Client: The target is aristolochene synthase, with this sequence: MATFVANLGLSLFLAHLSKIVVPLSAVHTPVISYQPNLAYPVHNDAGVESPPPSPTGKADVPLASRFKVRCHPLEPEVTNQVNEYFLTHWPFKDDKAKKKFVGAGFSYVTCLYFPMAKDDRIQFACKLLTLLFLIDDLLEDMSFKDGSAYNEKLIPIARGDVLPDRKVPAEWIMYYLWESMRTHDRDLADGILEPTFTFMRAQTDKSRLTIKEMGPYLTYREKDVGKA

The starting binder is this nanobody: QVQLQESGGGLVQAGGSLRLSCAASGNTPNIIIMGWYRQAPGKERELVAGINNYGVTDYADSVKGRFTISRDNAKNTVYLQMNSLKPEDTAVYYCAVERLRFSSGDLLEEYWGQGTQVTVSS

Predicted structure:
Amino acid sequence: MATFVANLGLSLFLAHLSKIVVPLSAVHTPVISYQPNLAYPVHNDAGVESPPPSPTGKADVPLASRFKVRCHPLEPEVTNQVNEYFLTHWPFKDDKAKKKFVGAGFSYVTCLYFPMAKDDRIQFACKLLTLLFLIDDLLEDMSFKDGSAYNEKLIPIARGDVLPDRKVPAEWIMYYLWESMRTHDRDLADGILEPTFTFMRAQTDKSRLTIKEMGPYLTYREKDVGKA
Amino acid sequence: QVQLQESGGGLVQAGGSLRLSCAASGNTPNIIIMGWYRQAPGKERELVAGINNYGVTDYADSVKGRFTISRDNAKNTVYLQMNSLKPEDTAVYYCAVERLRFSSGDLLEEYWGQGTQVTVSS
Repeated sequence: MATFVANLGLSLFLAHLSKIVVPLSAVHTPVISYQPNLAYPVHNDAGVESPPPSPTGKADVPLASRFKVRCHPLEPEVTNQVNEYFLTHWPFKDDKAKKKFVGAGFSYVTCLYFPMAKDDRIQFACKLLTLLFLIDDLLEDMSFKDGSAYNEKLIPIARGDVLPDRKVPAEWIMYYLWESMRTHDRDLADGILEPTFTFMRAQTDKSRLTIKEMGPYLTYREKDVGKA
Repeated sequence: QVQLQESGGGLVQAGGSLRLSCAASGNTPNIIIMGWYRQAPGKERELVAGINNYGVTDYADSVKGRFTISRDNAKNTVYLQMNSLKPEDTAVYYCAVERLRFSSGDLLEEYWGQGTQVTVSS
């Protein structure tokens, strides 16, 4: 099961990313809403004969698959590409860590979160979120001081203000991802830059995930993700 | 494909100066980092200086304050001004560029020059 770190920084980051990767026309409707039955047609002829529901699939599908969730159409391709990229370049500790990474489904969850993202931008969203969560995994084994220093070193690298150490995958992956985004669409990259740093700084504050802080944060996240 | 043409090496007395040049040609769009590495006999190749497409630089500690890297993006050319040269700067100097291949994701391509000899006599 893929899970995003539940904090206010993640919610703000996803909202900014949505504005950048989703077409403007789709932004005018609630971006994340429950669509548990996407095959069910909307009865938009109130008080008049509504069209019947669109035909459900005639294939013999399991009950669970009848509750379709909107997912980006490129999800299988993007998931394979992004997984292969990180399996090749990220310094996973062992085969167990690699299996955990594939099973986490970061790109799949990203594609569920942004089903209306532009085709040429969904891969960047998947890579960026995957990178941020892989960094989060590294930070779990660090002291607050060391984890904060780690992330603060990556921030100027993402800006292009400091060159990466080519022997440190987190540094050069971060640098080249941002250069790729800037080369593709400068406004896209600039629009998500500072929100990314806000999220990264929140990753090092492990006390924000304590029981005292989790209750109100989880309630906010459920409203933003689950009820939109 | 990117081709790199280095020039400017040679023999110089300690305390002297040299300027290396490296011109990139061919498929030069999306070159994002250019730099210089060196390899002395019996030693591993080491980064000397790098510069990105915004003018941000990085230097090996052993050359800071003595060497200056610069870049002319219009000519796809990188320069290394080497001042106050020491005998330990003697090495083959290699130009290197890093290019993003935009197709199929963020594949980084690395290209190397043939190298130019710098010899600093005492």

Consultant: Every structure and binding effect discussed here is predicted by computation, not measured in a laboratory.

Client: The first design swaps D to E at position 106 of the binder. What happens?

Consultant: D106 only grazes the target's Y85 and K127. Predicted affinity is essentially unchanged, so the starting sequence remains the baseline. E106 finds no lasting contact, which suggests that lengthening this peripheral acid adds little.

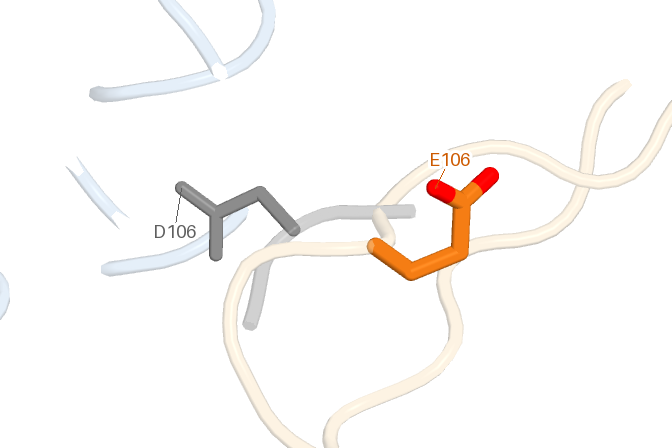
D to E at position 106, with the old binder overlaid on the new, the old side chain gray and the new orange; target residues, blue elsewhere, are too distant to appear. Throughout, dashed lines are the polar contacts of just the one model drawn; the text goes by what most predictions agree on, which may be fewer bonds.

Client: What about I to D at position 33 with D to W at position 106?

Consultant: I33 rests against the target's Y175 and Y176, while D106 skims Y85 and K127. This design is predicted to bind far worse, and has no reliable placement on the target. Burying a charge against aromatic rings may be costly, but neither swap can be blamed separately.

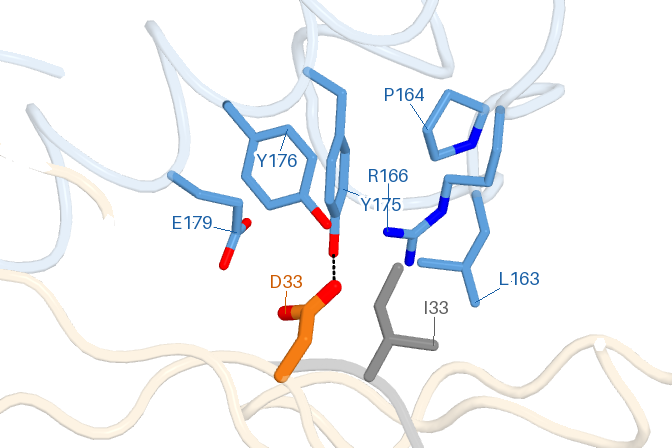
I to D at position 33, with target residues including L163, Y175 and Y176.

Client: And Y to I at position 54?

Consultant: Y54 lies against the target's E179 and hydrogen-bonds to it and to R182. The swap is predicted to weaken binding greatly, leaving the complex uncertain. Isoleucine probably lacks the reach and polar tip that these charged partners call for.

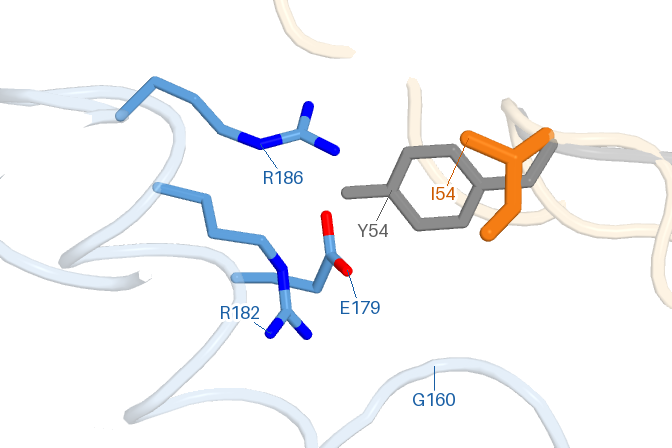
Y to I at position 54, overlaid on the earlier complex near target residues E179, R182 and R186.

Client: How does N to M at position 52 fare with F to W at position 102?

Consultant: N52 hydrogen-bonds to the target's G160 backbone and Y175, and touches its L163. F102 leans on the target's H184. Predicted affinity is much lower, with no dependable binding arrangement. Methionine cannot reproduce the amide's hydrogen bonds, although the bulkier tryptophan could also be responsible.

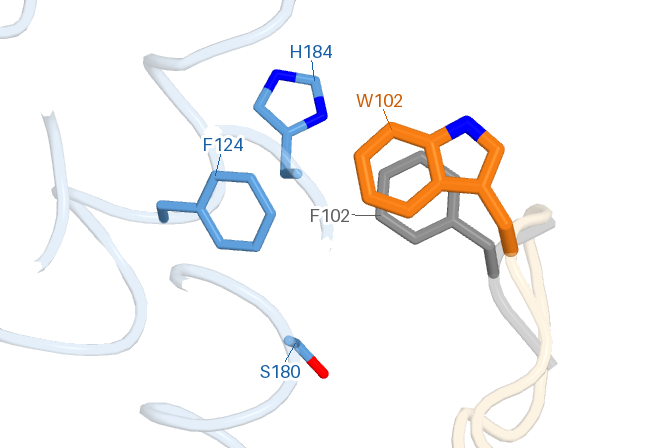
F to W at position 102, overlaid on the earlier complex near target residues F124, S180 and H184.

Client: What comes of Y to D at position 54 plus V to H at position 56?

Consultant: Y54 bonds to the target's E179 and R182, and V56 sits against its D161. The pair is predicted to be severely damaging, and the new contacts are unclear. Aspartate could be repelled by E179, but histidine's share is unknown.

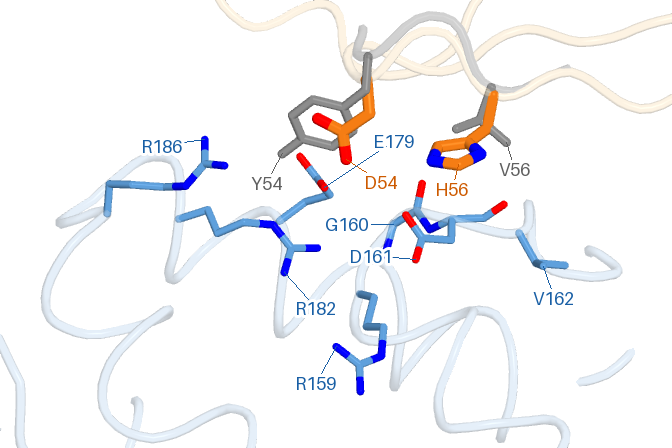
Y to D at position 54 and V to H at position 56, overlaid on the earlier complex near target residues D161, E179 and R182.

Client: What does L to H at position 108 do?

Consultant: L108, in CDR3, touches the target's Y176. This design is expected to be a much stronger binder and becomes the baseline. H108 lies against both W172 and Y176 of the target, so a flat ring seems to suit this aromatic patch. Elsewhere, the binder's Y37 gains a hydrogen bond to the target's R166, while the binder's E98 and L100 settle against Y176 and T183, respectively.

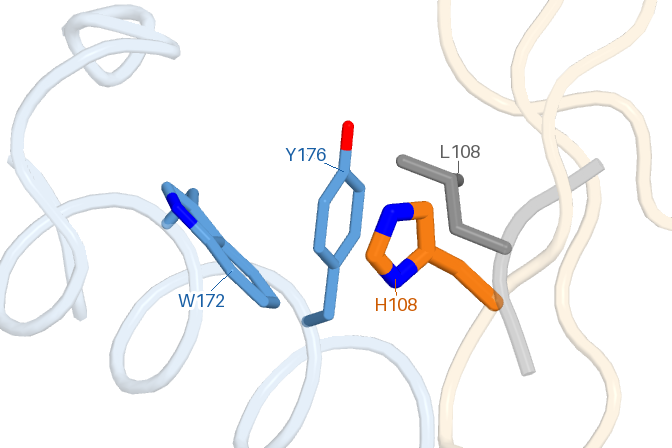
L to H at position 108, beside target residues W172 and Y176.

Client: On that baseline, how about I to V at position 32 with R to K at position 99?

Consultant: I32 contacts the target's Y176 and E179, whereas R99 has no regular partner. Predicted affinity is higher, and both swaps carry forward. V32 keeps only Y176, K99 stays unengaged, and the binder's F102 picks up the target's S180. The loops may settle more comfortably, but the contacts neither clearly explain the gain nor assign it to one swap.

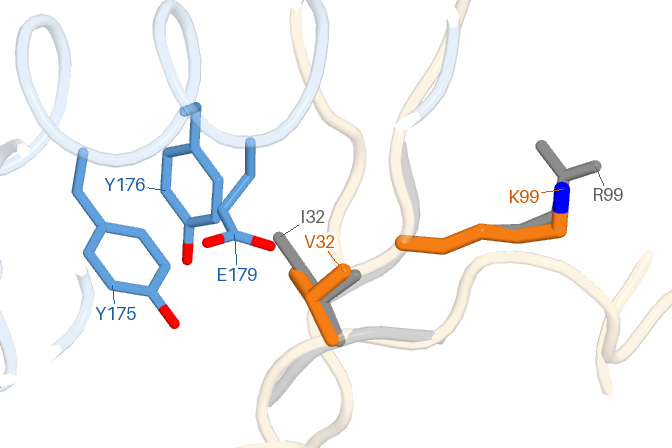
I to V at position 32 and R to K at position 99, with target residues Y175, Y176 and E179.

Client: And I to F at position 33 together with L to F at position 100?

Consultant: I33 now nestles among the target's L163, Y175 and Y176, and L100 meets its E179, S180 and T183. A far weaker binder is expected, without a trustworthy docked structure. Either ring might crowd a site fitted to a smaller side chain.

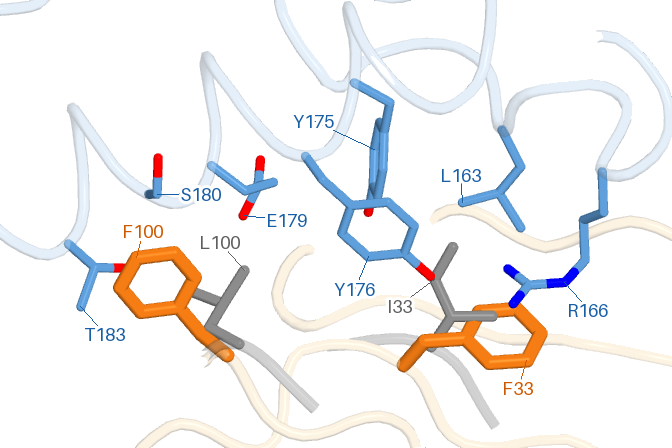
I to F at position 33 and L to F at position 100, with target residues including Y175, Y176, E179 and T183.

Client: What happens with N to F at position 52?

Consultant: N52 still links the target's G160 backbone and Y175, alongside L163. The swap is predicted to be highly damaging, and the binder's placement becomes doubtful. Phenylalanine adds bulk and removes the amide, probably undoing that link.

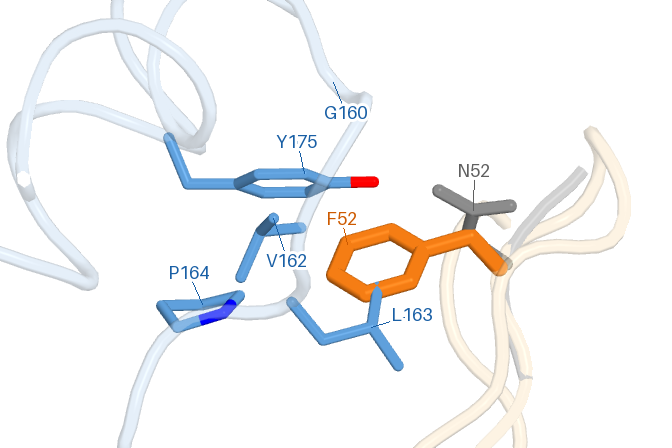
N to F at position 52, overlaid on the earlier complex near target residues G160, L163 and Y175.

Client: What about E to A at position 98?

Consultant: E98 forms a salt bridge with the target's R166, and both touches and hydrogen-bonds to its Y176. The swap is predicted to be advantageous and joins the baseline. A98 still touches Y176, though the glutamate's polar bonds disappear, as does the hydrogen bond from the binder's Y37 to R166. Those losses do not explain the gain. Possibly, stripping water from the glutamate costs more than its bonds repay.

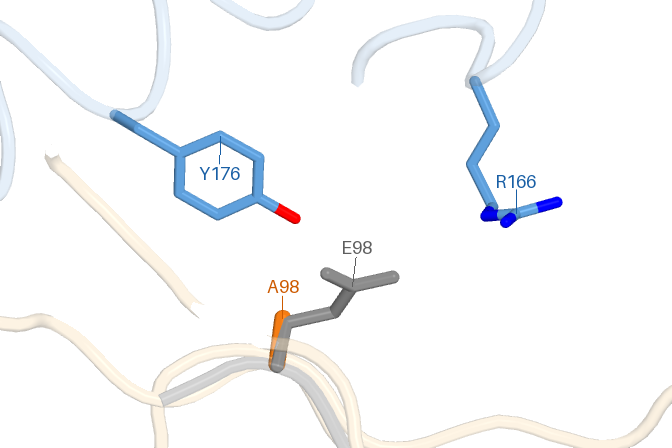
E to A at position 98, beside target residues R166 and Y176.

Client: How does N to I at position 52 fare?

Consultant: N52 has the same target partners, G160, L163 and Y175. Predicted affinity is far lower, and no convincing complex emerges. Isoleucine is close to asparagine in size, so lost hydrogen bonding is a likelier common thread than bulk among the isoleucine, phenylalanine and methionine designs.

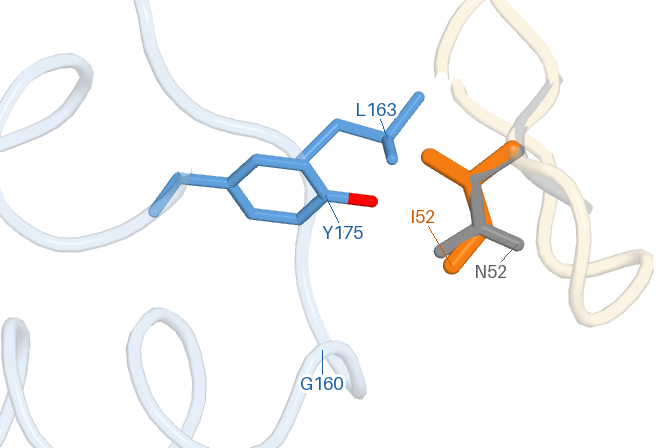
N to I at position 52, overlaid on the earlier complex near target residues G160, L163 and Y175.

Client: And L to F at position 100 by itself?

Consultant: In this baseline, L100 rests on the target's E179 and T183. The design is predicted to bind much worse, with no well-defined interface. The ring probably fits poorly against this helix. That could also account for the earlier paired result, leaving phenylalanine at position 33 unresolved.

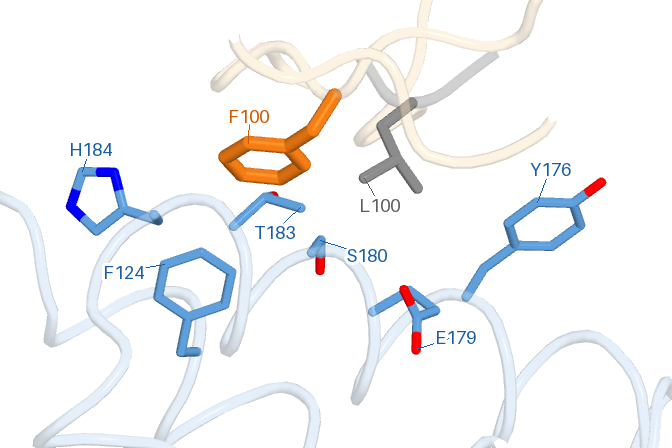
L to F at position 100, with target residues including E179, S180 and T183.

Client: What does G to R at position 105 do?

Consultant: G105 hydrogen-bonds through its backbone to the target's K127. The swap is predicted to be tolerated without clear benefit, so the baseline stands. R105 instead lies against the target's E84 and forms a salt bridge with it, perhaps trading one interaction for another of similar worth.

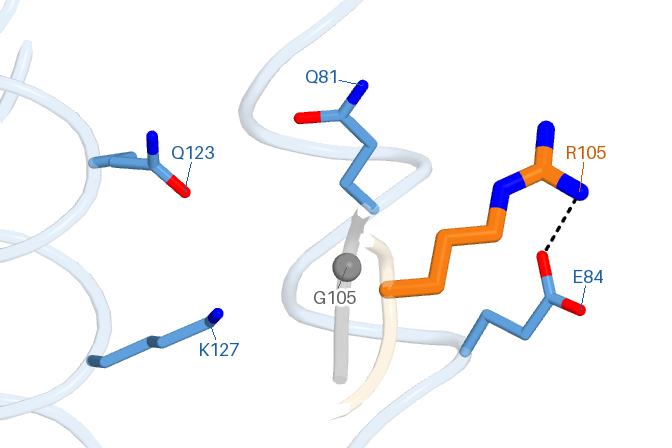
G to R at position 105, with target residues Q81, E84, Q123 and K127.

Client: And G to E at position 105?

Consultant: The original contact is again the backbone bond to the target's K127. Predicted affinity is about level, and glycine stays. E105 just brushes the target's Y85, while the binder's S104 gains contact with Q81. Since opposite charges fare alike, this position seems permissive.

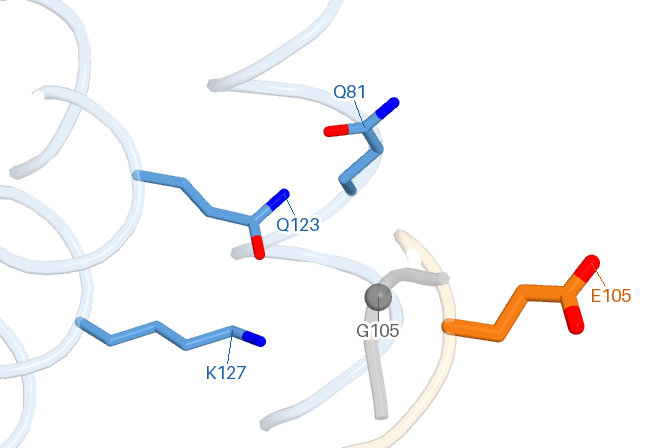
G to E at position 105, with target residues Q81, Q123 and K127.

Client: Which design is best overall?

Consultant: It combines I to V at position 32, E to A at position 98, R to K at position 99 and L to H at position 108. Its interface is modelled with confidence, and it is predicted to bind far better than the start: QVQLQESGGGLVQAGGSLRLSCAASGNTPNIVIMGWYRQAPGKERELVAGINNYGVTDYADSVKGRFTISRDNAKNTVYLQMNSLKPEDTAVYYCAVAKLRFSSGDLHEEYWGQGTQVTVSS

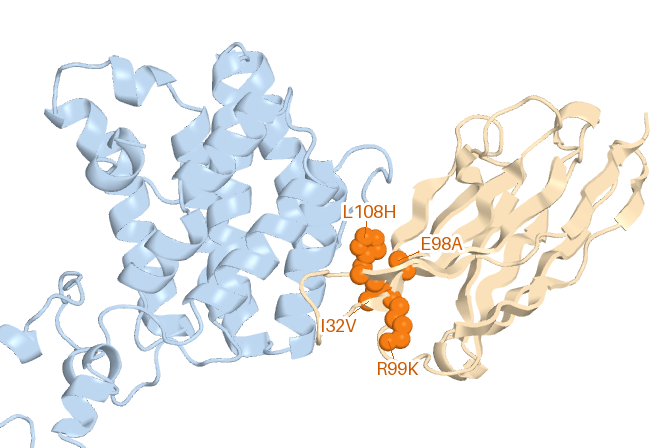
The whole final complex, with the target pale blue, the binder pale orange and side chains that differ from the start as orange spheres.

Client: What does this target want from a binder?

Consultant: The predictions favor mostly compact, nonpolar side chains around the target's Y176, supplied by the binder's V32, I33, A98 and L107, with a histidine ring at 108 that also reaches the target's W172. In CDR2, they favor precise polar groups: asparagine at 52 for the target's G160 backbone and Y175, and tyrosine at 54 for its E179. Leucine at 100 suits the target helix at E179 and T183.

They argue against hydrophobic replacements at binder position 52, losing the tyrosine at 54, phenylalanine at 100 and, less certainly, aspartate at 33. Position 105 accepts either charge without gain. At 98, they favor a small, neutral side chain over glutamate, even at the cost of a salt bridge.